# Substitutions in a nanobody against a cyanobacterial DUF4087 protein

The target was a DUF4087 domain-containing protein from Cyanophyceae.

Target sequence (possibly a single domain): MKPFHFLLFPVPCSLSRSAIPTIISCFFTLNLPANALETRCGWLSNPTPANWFLKDTEGTWTLSVQGGYQASGMENIPDLDGPEYVKTNGNYGYTCACLDVNTESSQMRITSIQSVQPLSLSTCQEDPNLPAW

Starting nanobody (both chains numbered sequentially, without an antibody scheme): EVQLVESGGGLVQPGGSLTLSCAASGSNFRKYEMAWYRQAPGKKRELVAGIVISGVSYYMDSVKGRFTISRDNAKNSVYLQMNSLRAEDTAVYYCAASYSMVGQGEYDYWGQGTLVTVSS

Co-folded model of the target and the binder:
Amino acid sequence: MKPFHFLLFPVPCSLSRSAIPTIISCFFTLNLPANALETRCGWLSNPTPANWFLKDTEGTWTLSVQGGYQASGMENIPDLDGPEYVKTNGNYGYTCACLDVNTESSQMRITSIQSVQPLSLSTCQEDPNLPAW
Amino acid sequence: EVQLVESGGGLVQPGGSLTLSCAASGSNFRKYEMAWYRQAPGKKRELVAGIVISGVSYYMDSVKGRFTISRDNAKNSVYLQMNSLRAEDTAVYYCAASYSMVGQGEYDYWGQGTLVTVSS
Repeated sequence: MKPFHFLLFPVPCSLSRSAIPTIISCFFTLNLPANALETRCGWLSNPTPANWFLKDTEGTWTLSVQGGYQASGMENIPDLDGPEYVKTNGNYGYTCACLDVNTESSQMRITSIQSVQPLSLSTCQEDPNLPAW
Repeated sequence: EVQLVESGGGLVQPGGSLTLSCAASGSNFRKYEMAWYRQAPGKKRELVAGIVISGVSYYMDSVKGRFTISRDNAKNSVYLQMNSLRAEDTAVYYCAASYSMVGQGEYDYWGQGTLVTVSS
């Protein structure tokens, strides 16, 4: 049972992946000590090898840094090579996307990536809450 | 709006070091993603290093471990410490600022550039 499945806003607290199941469904152990899954949309950027960021309305989230931090689920980022991908440094660049993620907001980190949906560039360009001009 | 002025370029021998500075004027410096680009003669301008508003830095492969980007929001400044310089690092270096995401090539503000020449 998901009591607030429409709470799509980011949840900054680290809700434990609880081992406590919901009553109806629940002998599955949700070790959700963690944040609820969030959908975050904005500029998904890969400016250099192994350095990935998401810029959304709340700021700039780190997905990975070469030789350092790396979110789980980086393999869920599709190959970005279509007409909605803007190359800025060889094959590196950015696009507009929505990601289903967990976060750690005190460090502005994406901790896990469940899915990535590339969007048209105009979606981010036309969002008045994103820094696009 | 921001204006960017680079300094610190010059002639240096291979293996040497330089520190580039970028002074920003204007408001809201702390809200800008900052980067250094370079352009060698006959080549495309390329991203060298960037630093996001949270202070996380990133680098192109050929400079990682040799170059360090930093920012000082109190001084409205960005720095590029360049160590172990090679002939291939010869280029005009540009400071760039973006309210969206730096590393994109299309961004809001550029400096005029400072020349770095690595030559014996």

All structures and binding effects described here were computed, and none was measured.

## Candidate 1: G103H

G103H, in CDR3, made the nanobody far less likely to bind, by the model. The backbone of G103 had formed a hydrogen bond with target T88, whereas the histidine variant could not be placed reliably. The loop may need glycine's small size or unusual backbone angles here. The starting design remained the current lead.

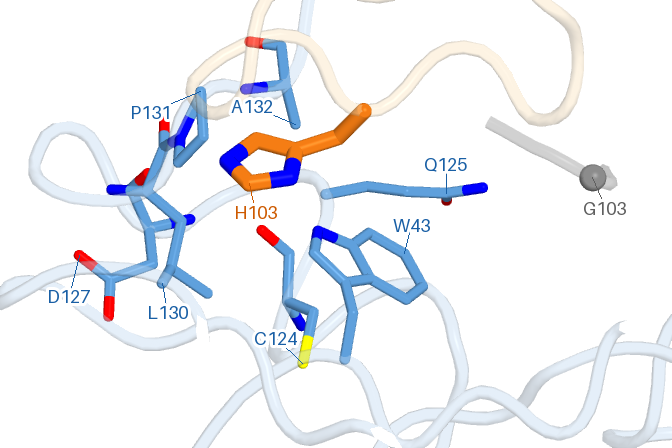
G103H laid onto the earlier pose, with the old residue gray, the new one orange and target residues, including W43, P131 and A132, blue. These views use one predicted model apiece and draw its polar contacts as dashes; the description keeps to bonds found in a majority of the models.

## Candidate 2: S57V/Y59I

The CDR2 pair S57V/Y59I was predicted to be severely damaging. Binder S57 had only grazed target V65, while binder Y59 made a backbone hydrogen bond to target T48. No dependable complex emerged afterward. The β-branched side chains may have disturbed this stretch of the binder, but their effects could not be separated.

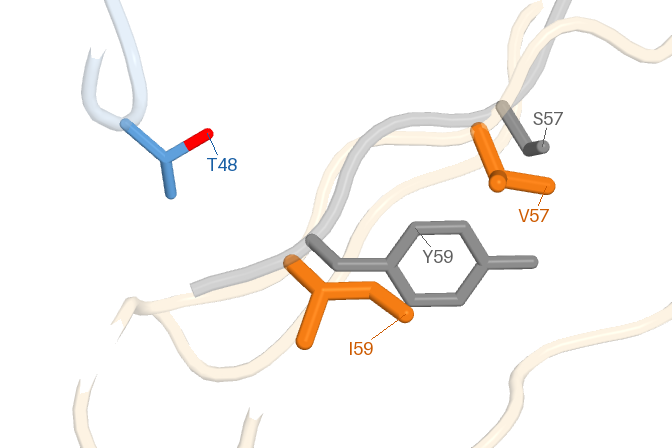
Y59I and S57V, shown with target T48.

## Candidate 3: G103Y

With G103Y, modelled binding became much less likely than for the current lead. The variant had no convincing placement, leaving no evidence of the backbone hydrogen bond to target T88. As with histidine, a bulky ring probably did not fit this part of CDR3.

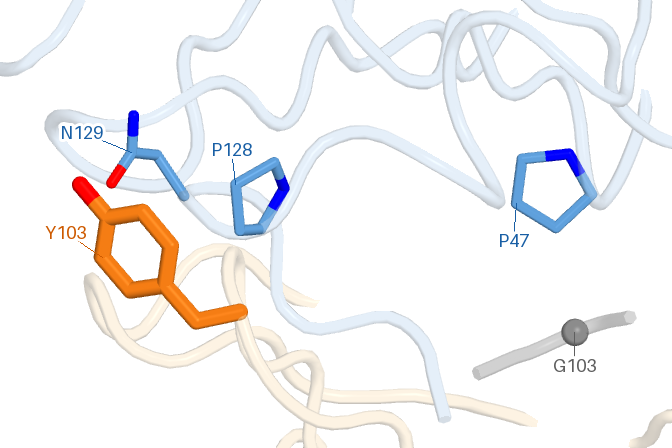
G103Y laid onto the earlier pose, with target P47, P128 and N129.

## Candidate 4: Y58L/Y99D

The model rated Y58L/Y99D as highly damaging. In CDR2, Y58 had rested against target P47, N51 and F53; in CDR3, the Y99 backbone had hydrogen-bonded to target K55. The variant's binding mode was uncertain. Leucine may have covered the proline and phenylalanine less well than a flat ring, although the new aspartate could also have been responsible.

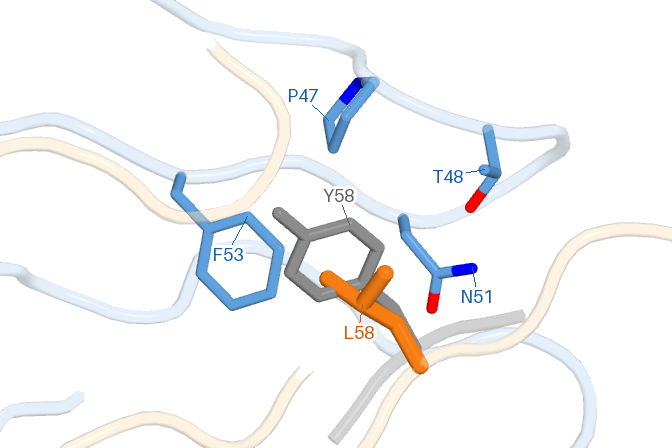
Y58L with target P47, T48, N51 and F53.

## Candidate 5: S100G

S100G, in CDR3, was predicted to be advantageous and gave the new current lead. Serine had lain against target W133, whereas glycine made a backbone hydrogen bond to target K55. Removing the side chain plausibly let the main chain turn toward the lysine. The substitution was carried forward.

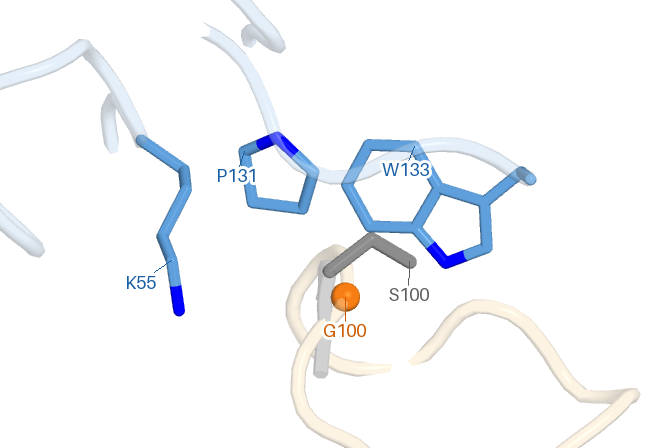
S100G with target K55, P131 and W133.

## Candidate 6: V56F

Adding V56F in CDR2 left the nanobody far less likely to bind, by the model. Valine had made a hydrophobic contact with target F53. Aromatic rings can stack, but this variant yielded no trustworthy arrangement, suggesting that phenylalanine was too large for the site.

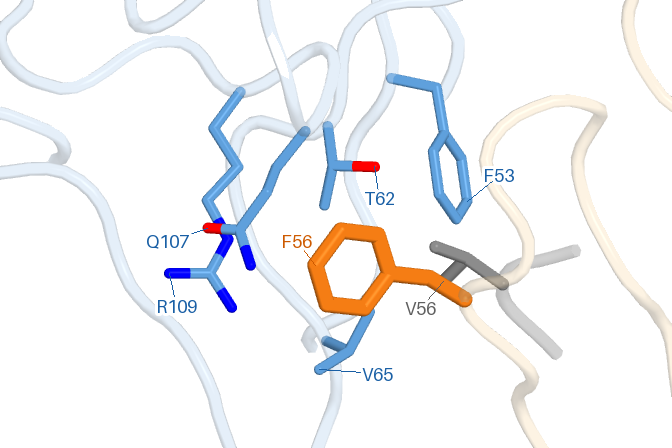
V56F among target residues including F53, T62 and V65.

## Candidate 7: S57T/V102I

S57T/V102I was strongly damaging in the prediction. In CDR2, T57 kept serine's faint contact with target V65 and also brushed target N51. In CDR3, I102 retained valine's backbone hydrogen bond to target S45 and its contact with target F53, and additionally reached target T60. These contacts did not explain the decline, and neither substitution was tested alone.

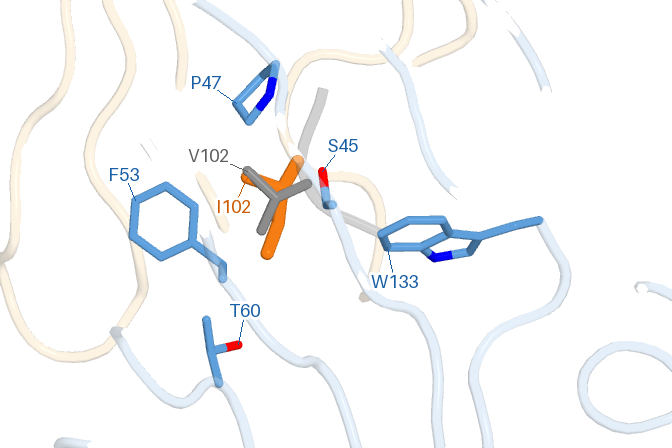
V102I with target S45, P47, F53, T60 and W133.

## Candidate 8: V56I

By the model, V56I sharply reduced the likelihood of binding. Valine had sat against target F53, but with isoleucine the complex could not be predicted reliably. Since isoleucine is just one carbon larger, this result and V56F together suggested a tight size limit at this CDR2 position.

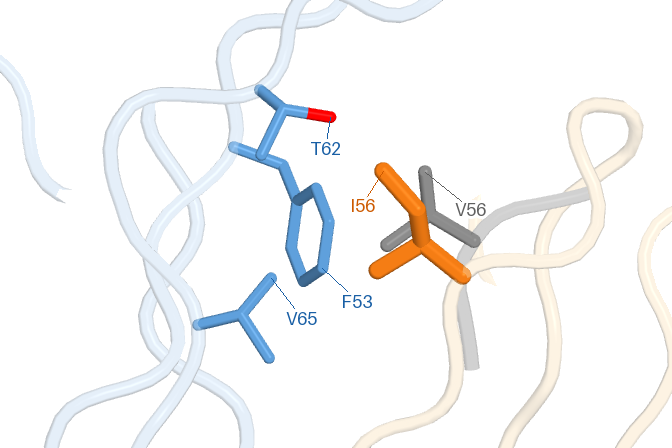
V56I with target F53, T62 and V65.

## Candidate 9: V102H/G103S

The adjacent CDR3 substitutions V102H/G103S were predicted to be very damaging. The original residues had made backbone hydrogen bonds to target S45 and T88, respectively, and the valine had also met target F53. The variant found no clear position on the target. Either a polar ring in place of valine or the loss of glycine could have upset the fit.

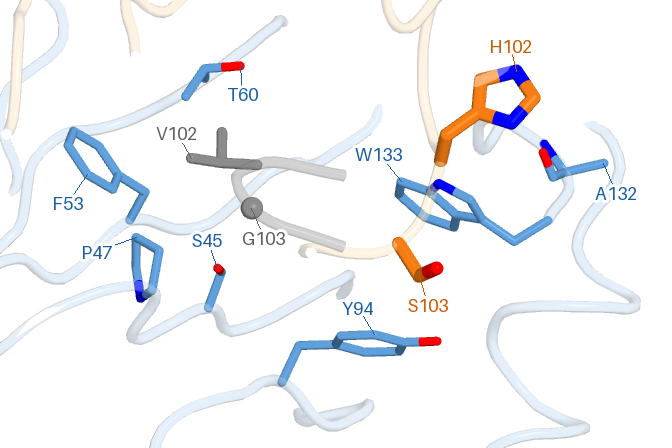
V102H/G103S laid onto the earlier pose, with target residues including S45, F53 and Y94.

## Candidate 10: V102G

V102G made binding far less likely in the model. Valine's backbone bond to target S45 and its contact with target F53 gave way to an unresolved binding mode. Glycine can form the same backbone bond, so the valine side chain probably mattered, by covering F53 or by steadying CDR3.

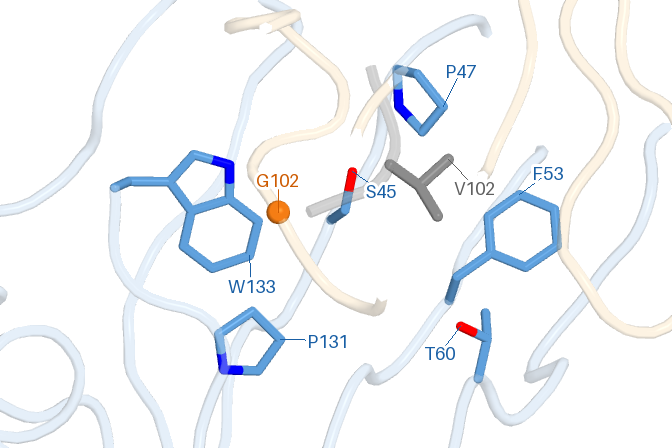
V102G laid onto the earlier pose, with target residues including S45, P47 and F53.

## Candidate 11: Q104R/G105L

The prediction for Q104R/G105L, in CDR3, was heavily damaging. Binder Q104 had contacted target Y94 and W133, hydrogen-bonding to the latter, while binder G105 had skimmed target T88. No credible complex was obtained for the variant. Added bulk or positive charge may have displaced the loop, though the pair did not reveal which.

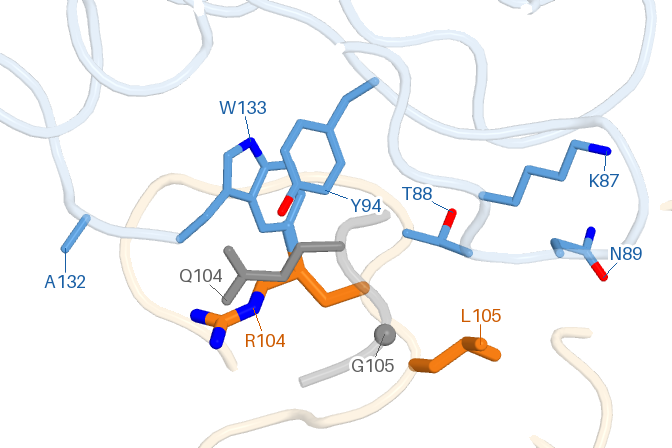
Q104R/G105L with target residues including T88, Y94 and W133.

## Candidate 12: Y59H

A nanobody carrying Y59H was much less likely to bind, by the model. This CDR2 tyrosine had bonded to target T88's counterpart on the other side of the site, T48, through its backbone, and the variant could not be positioned with confidence. Histidine offers the same backbone atoms, so that contact did not explain the result. Tyrosine may instead have supported the binder's local structure.

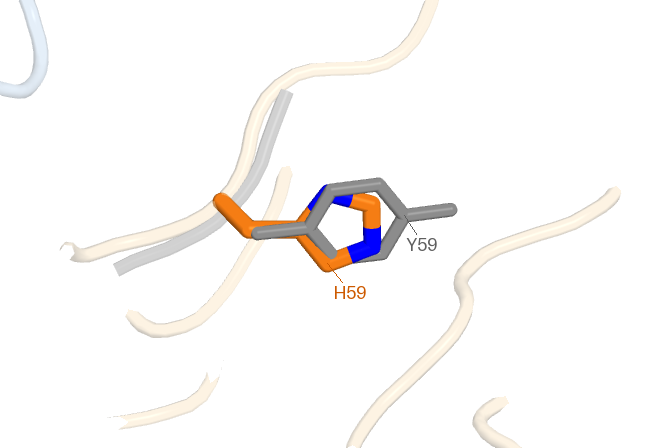
Y59H, with no target residue close enough to be drawn.

## Candidate 13: S57A

The model found S57A advantageous, and it joined S100G in the current lead. Serine and alanine both made only a glancing contact with target V65, so the contacts offered no explanation. A small, unbranched, nonpolar residue may suit CDR2 here. That would fit the valine and threonine results, although both came with another substitution.

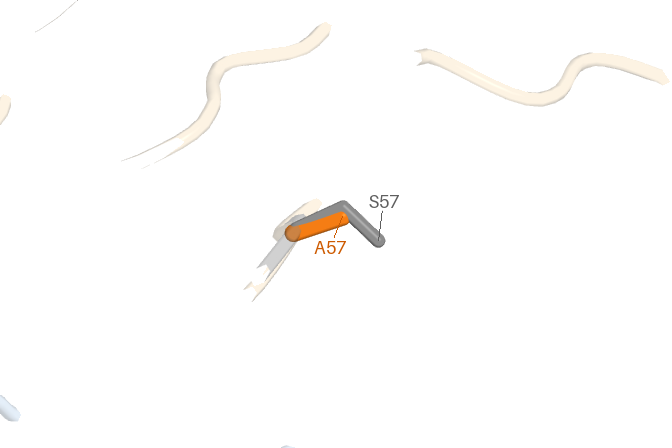
S57A, with no target residue near enough to appear.

## Candidate 14: V56S

V56S was predicted to do substantial damage. Serine exchanged valine's contact with target F53 for a hydrogen bond to target T62. CDR3 changed too: binder Q104 gained a hydrogen bond to target S45 and contact with target Y94, but binder Y99 lost its backbone bond to target K55, and binder M101 left target W43 and Y94. The new polar contacts apparently did not compensate.

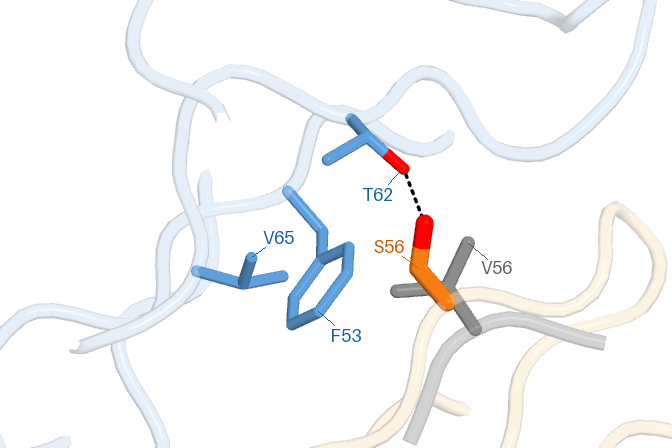
V56S with target F53, T62 and V65.

## Candidate 15: G105Y

With G105Y, the nanobody was less likely to bind, by the model, though the drop was milder than the earlier ones. Glycine had only approached target T88, whereas tyrosine lay firmly against it. The fuller contact did not account for the decline; reduced CDR3 flexibility was one possible cause.

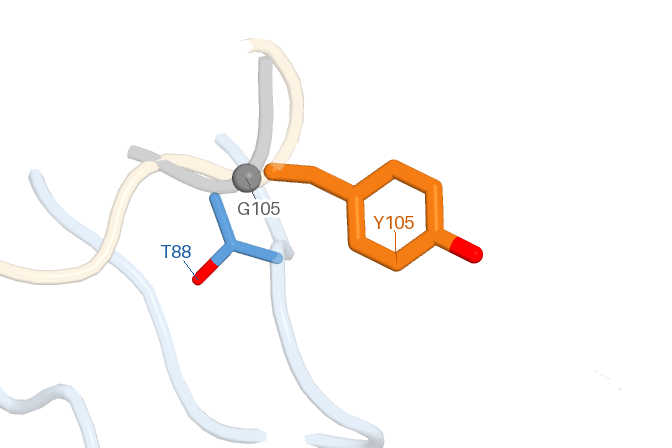
G105Y beside target T88.

## Candidate 16: E106M

E106M, in CDR3, came out as severely damaging in the model. Methionine settled against target W133, which glutamate had scarcely reached, and binder Q104 gained a hydrogen bond to target S45 and contact with target Y94. However, binder G103 lost its backbone bond to target T88. That anchor may have been worth more than the added contacts.

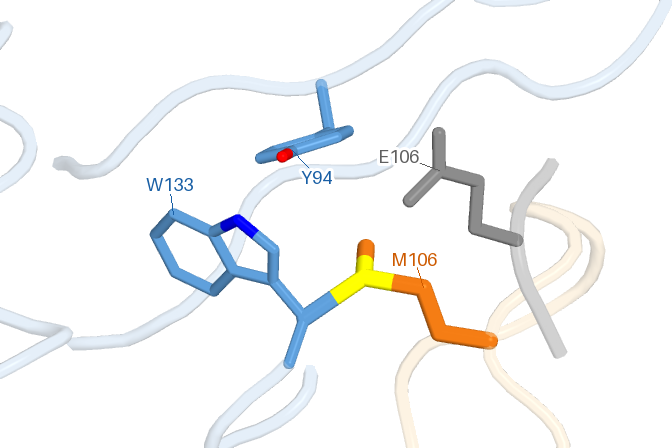
E106M with target Y94 and W133.

## Candidate 17: I53T/D108Q

I53T/D108Q made the nanobody more likely to bind, by the model, and both substitutions entered the current lead. In CDR2, isoleucine's contact with target G59 became a light threonine contact with target T60. In CDR3, aspartate had lacked a steady partner, while glutamine just reached target A132. Such faint contacts explained little, and neither substitution could be credited alone.

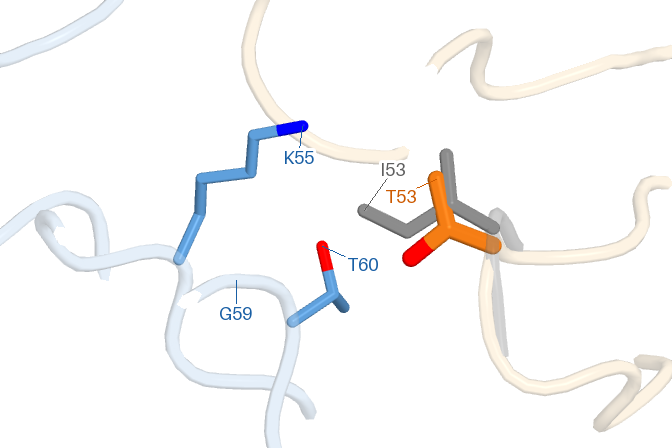
I53T with target K55, G59 and T60.

## Candidate 18: Y58G/G105T

Y58G/G105T was predicted to be highly damaging, and the current lead stood. It removed the CDR2 ring that had covered target P47, N51 and F53, and added a branched side chain where CDR3 had grazed target T88. No reliable placement followed. Both changes were plausible causes, given the earlier candidates at these positions.

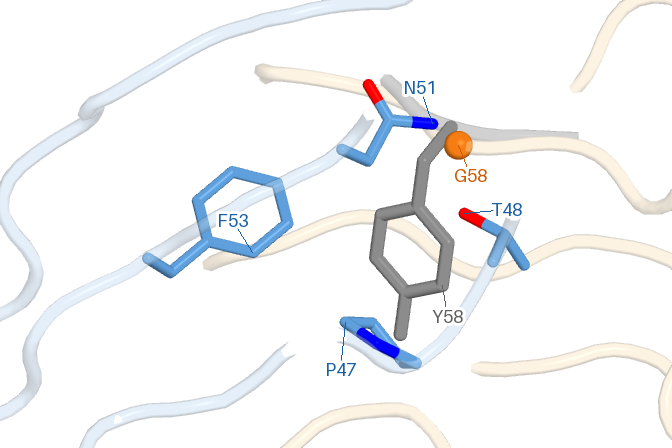
Y58G with target P47, T48, N51 and F53.

## Final design: I53T/S57A/S100G/D108Q

Candidate 17 was the best of the series and was far more likely to bind than the starting nanobody, by the model. Its interface was predicted with confidence.

Final sequence: EVQLVESGGGLVQPGGSLTLSCAASGSNFRKYEMAWYRQAPGKKRELVAGIVTSGVAYYMDSVKGRFTISRDNAKNSVYLQMNSLRAEDTAVYYCAASYGMVGQGEYQYWGQGTLVTVSS

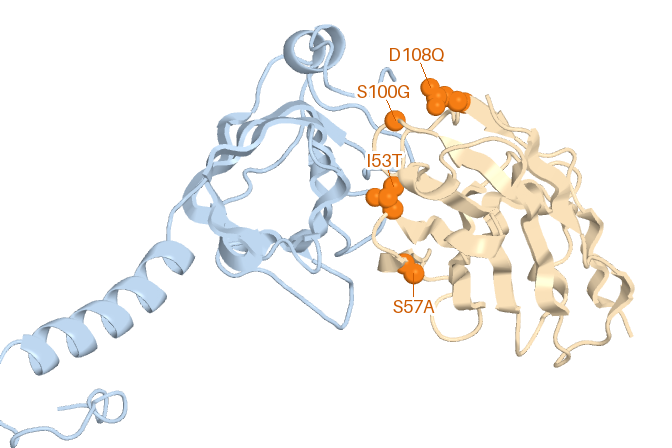
The whole final complex, with the target pale blue, the binder pale orange and the side chains that differ from the start as orange spheres.

## What the predictions favored for this target

The predictions favored closely fitted hydrophobic cover around target F53, supplied by binder V52, V56, Y58 and V102, with the last two also meeting target P47. Valine was preferred at 56 over both larger and polar residues, and every candidate that replaced V102 or Y58 fared far worse, although most of those carried a second substitution.

In CDR3, the favored design had backbone hydrogen bonds from binder Y99, V102 and G103 to target K55, S45 and T88, respectively. The flexible, nonpolar binder M101 lay among target W43, Y94 and W133. Small residues were preferred nearby, with glycine at binder 100, 103 and 105, as was alanine at 57 in CDR2.

Binder E33 supplied a salt bridge to target K55 and a hydrogen bond to target T60. In the framework, M60 met target T48 and N89, while D61 and K64 engaged target Q66. These binder positions, like 52 and 101, were never varied, so their preferences remained untested.

The predictions argued against resizing the valines at 56 and 102, putting bulk on the CDR3 glycines at 103 and 105, and gaining a side-chain contact at the cost of a backbone hydrogen bond elsewhere.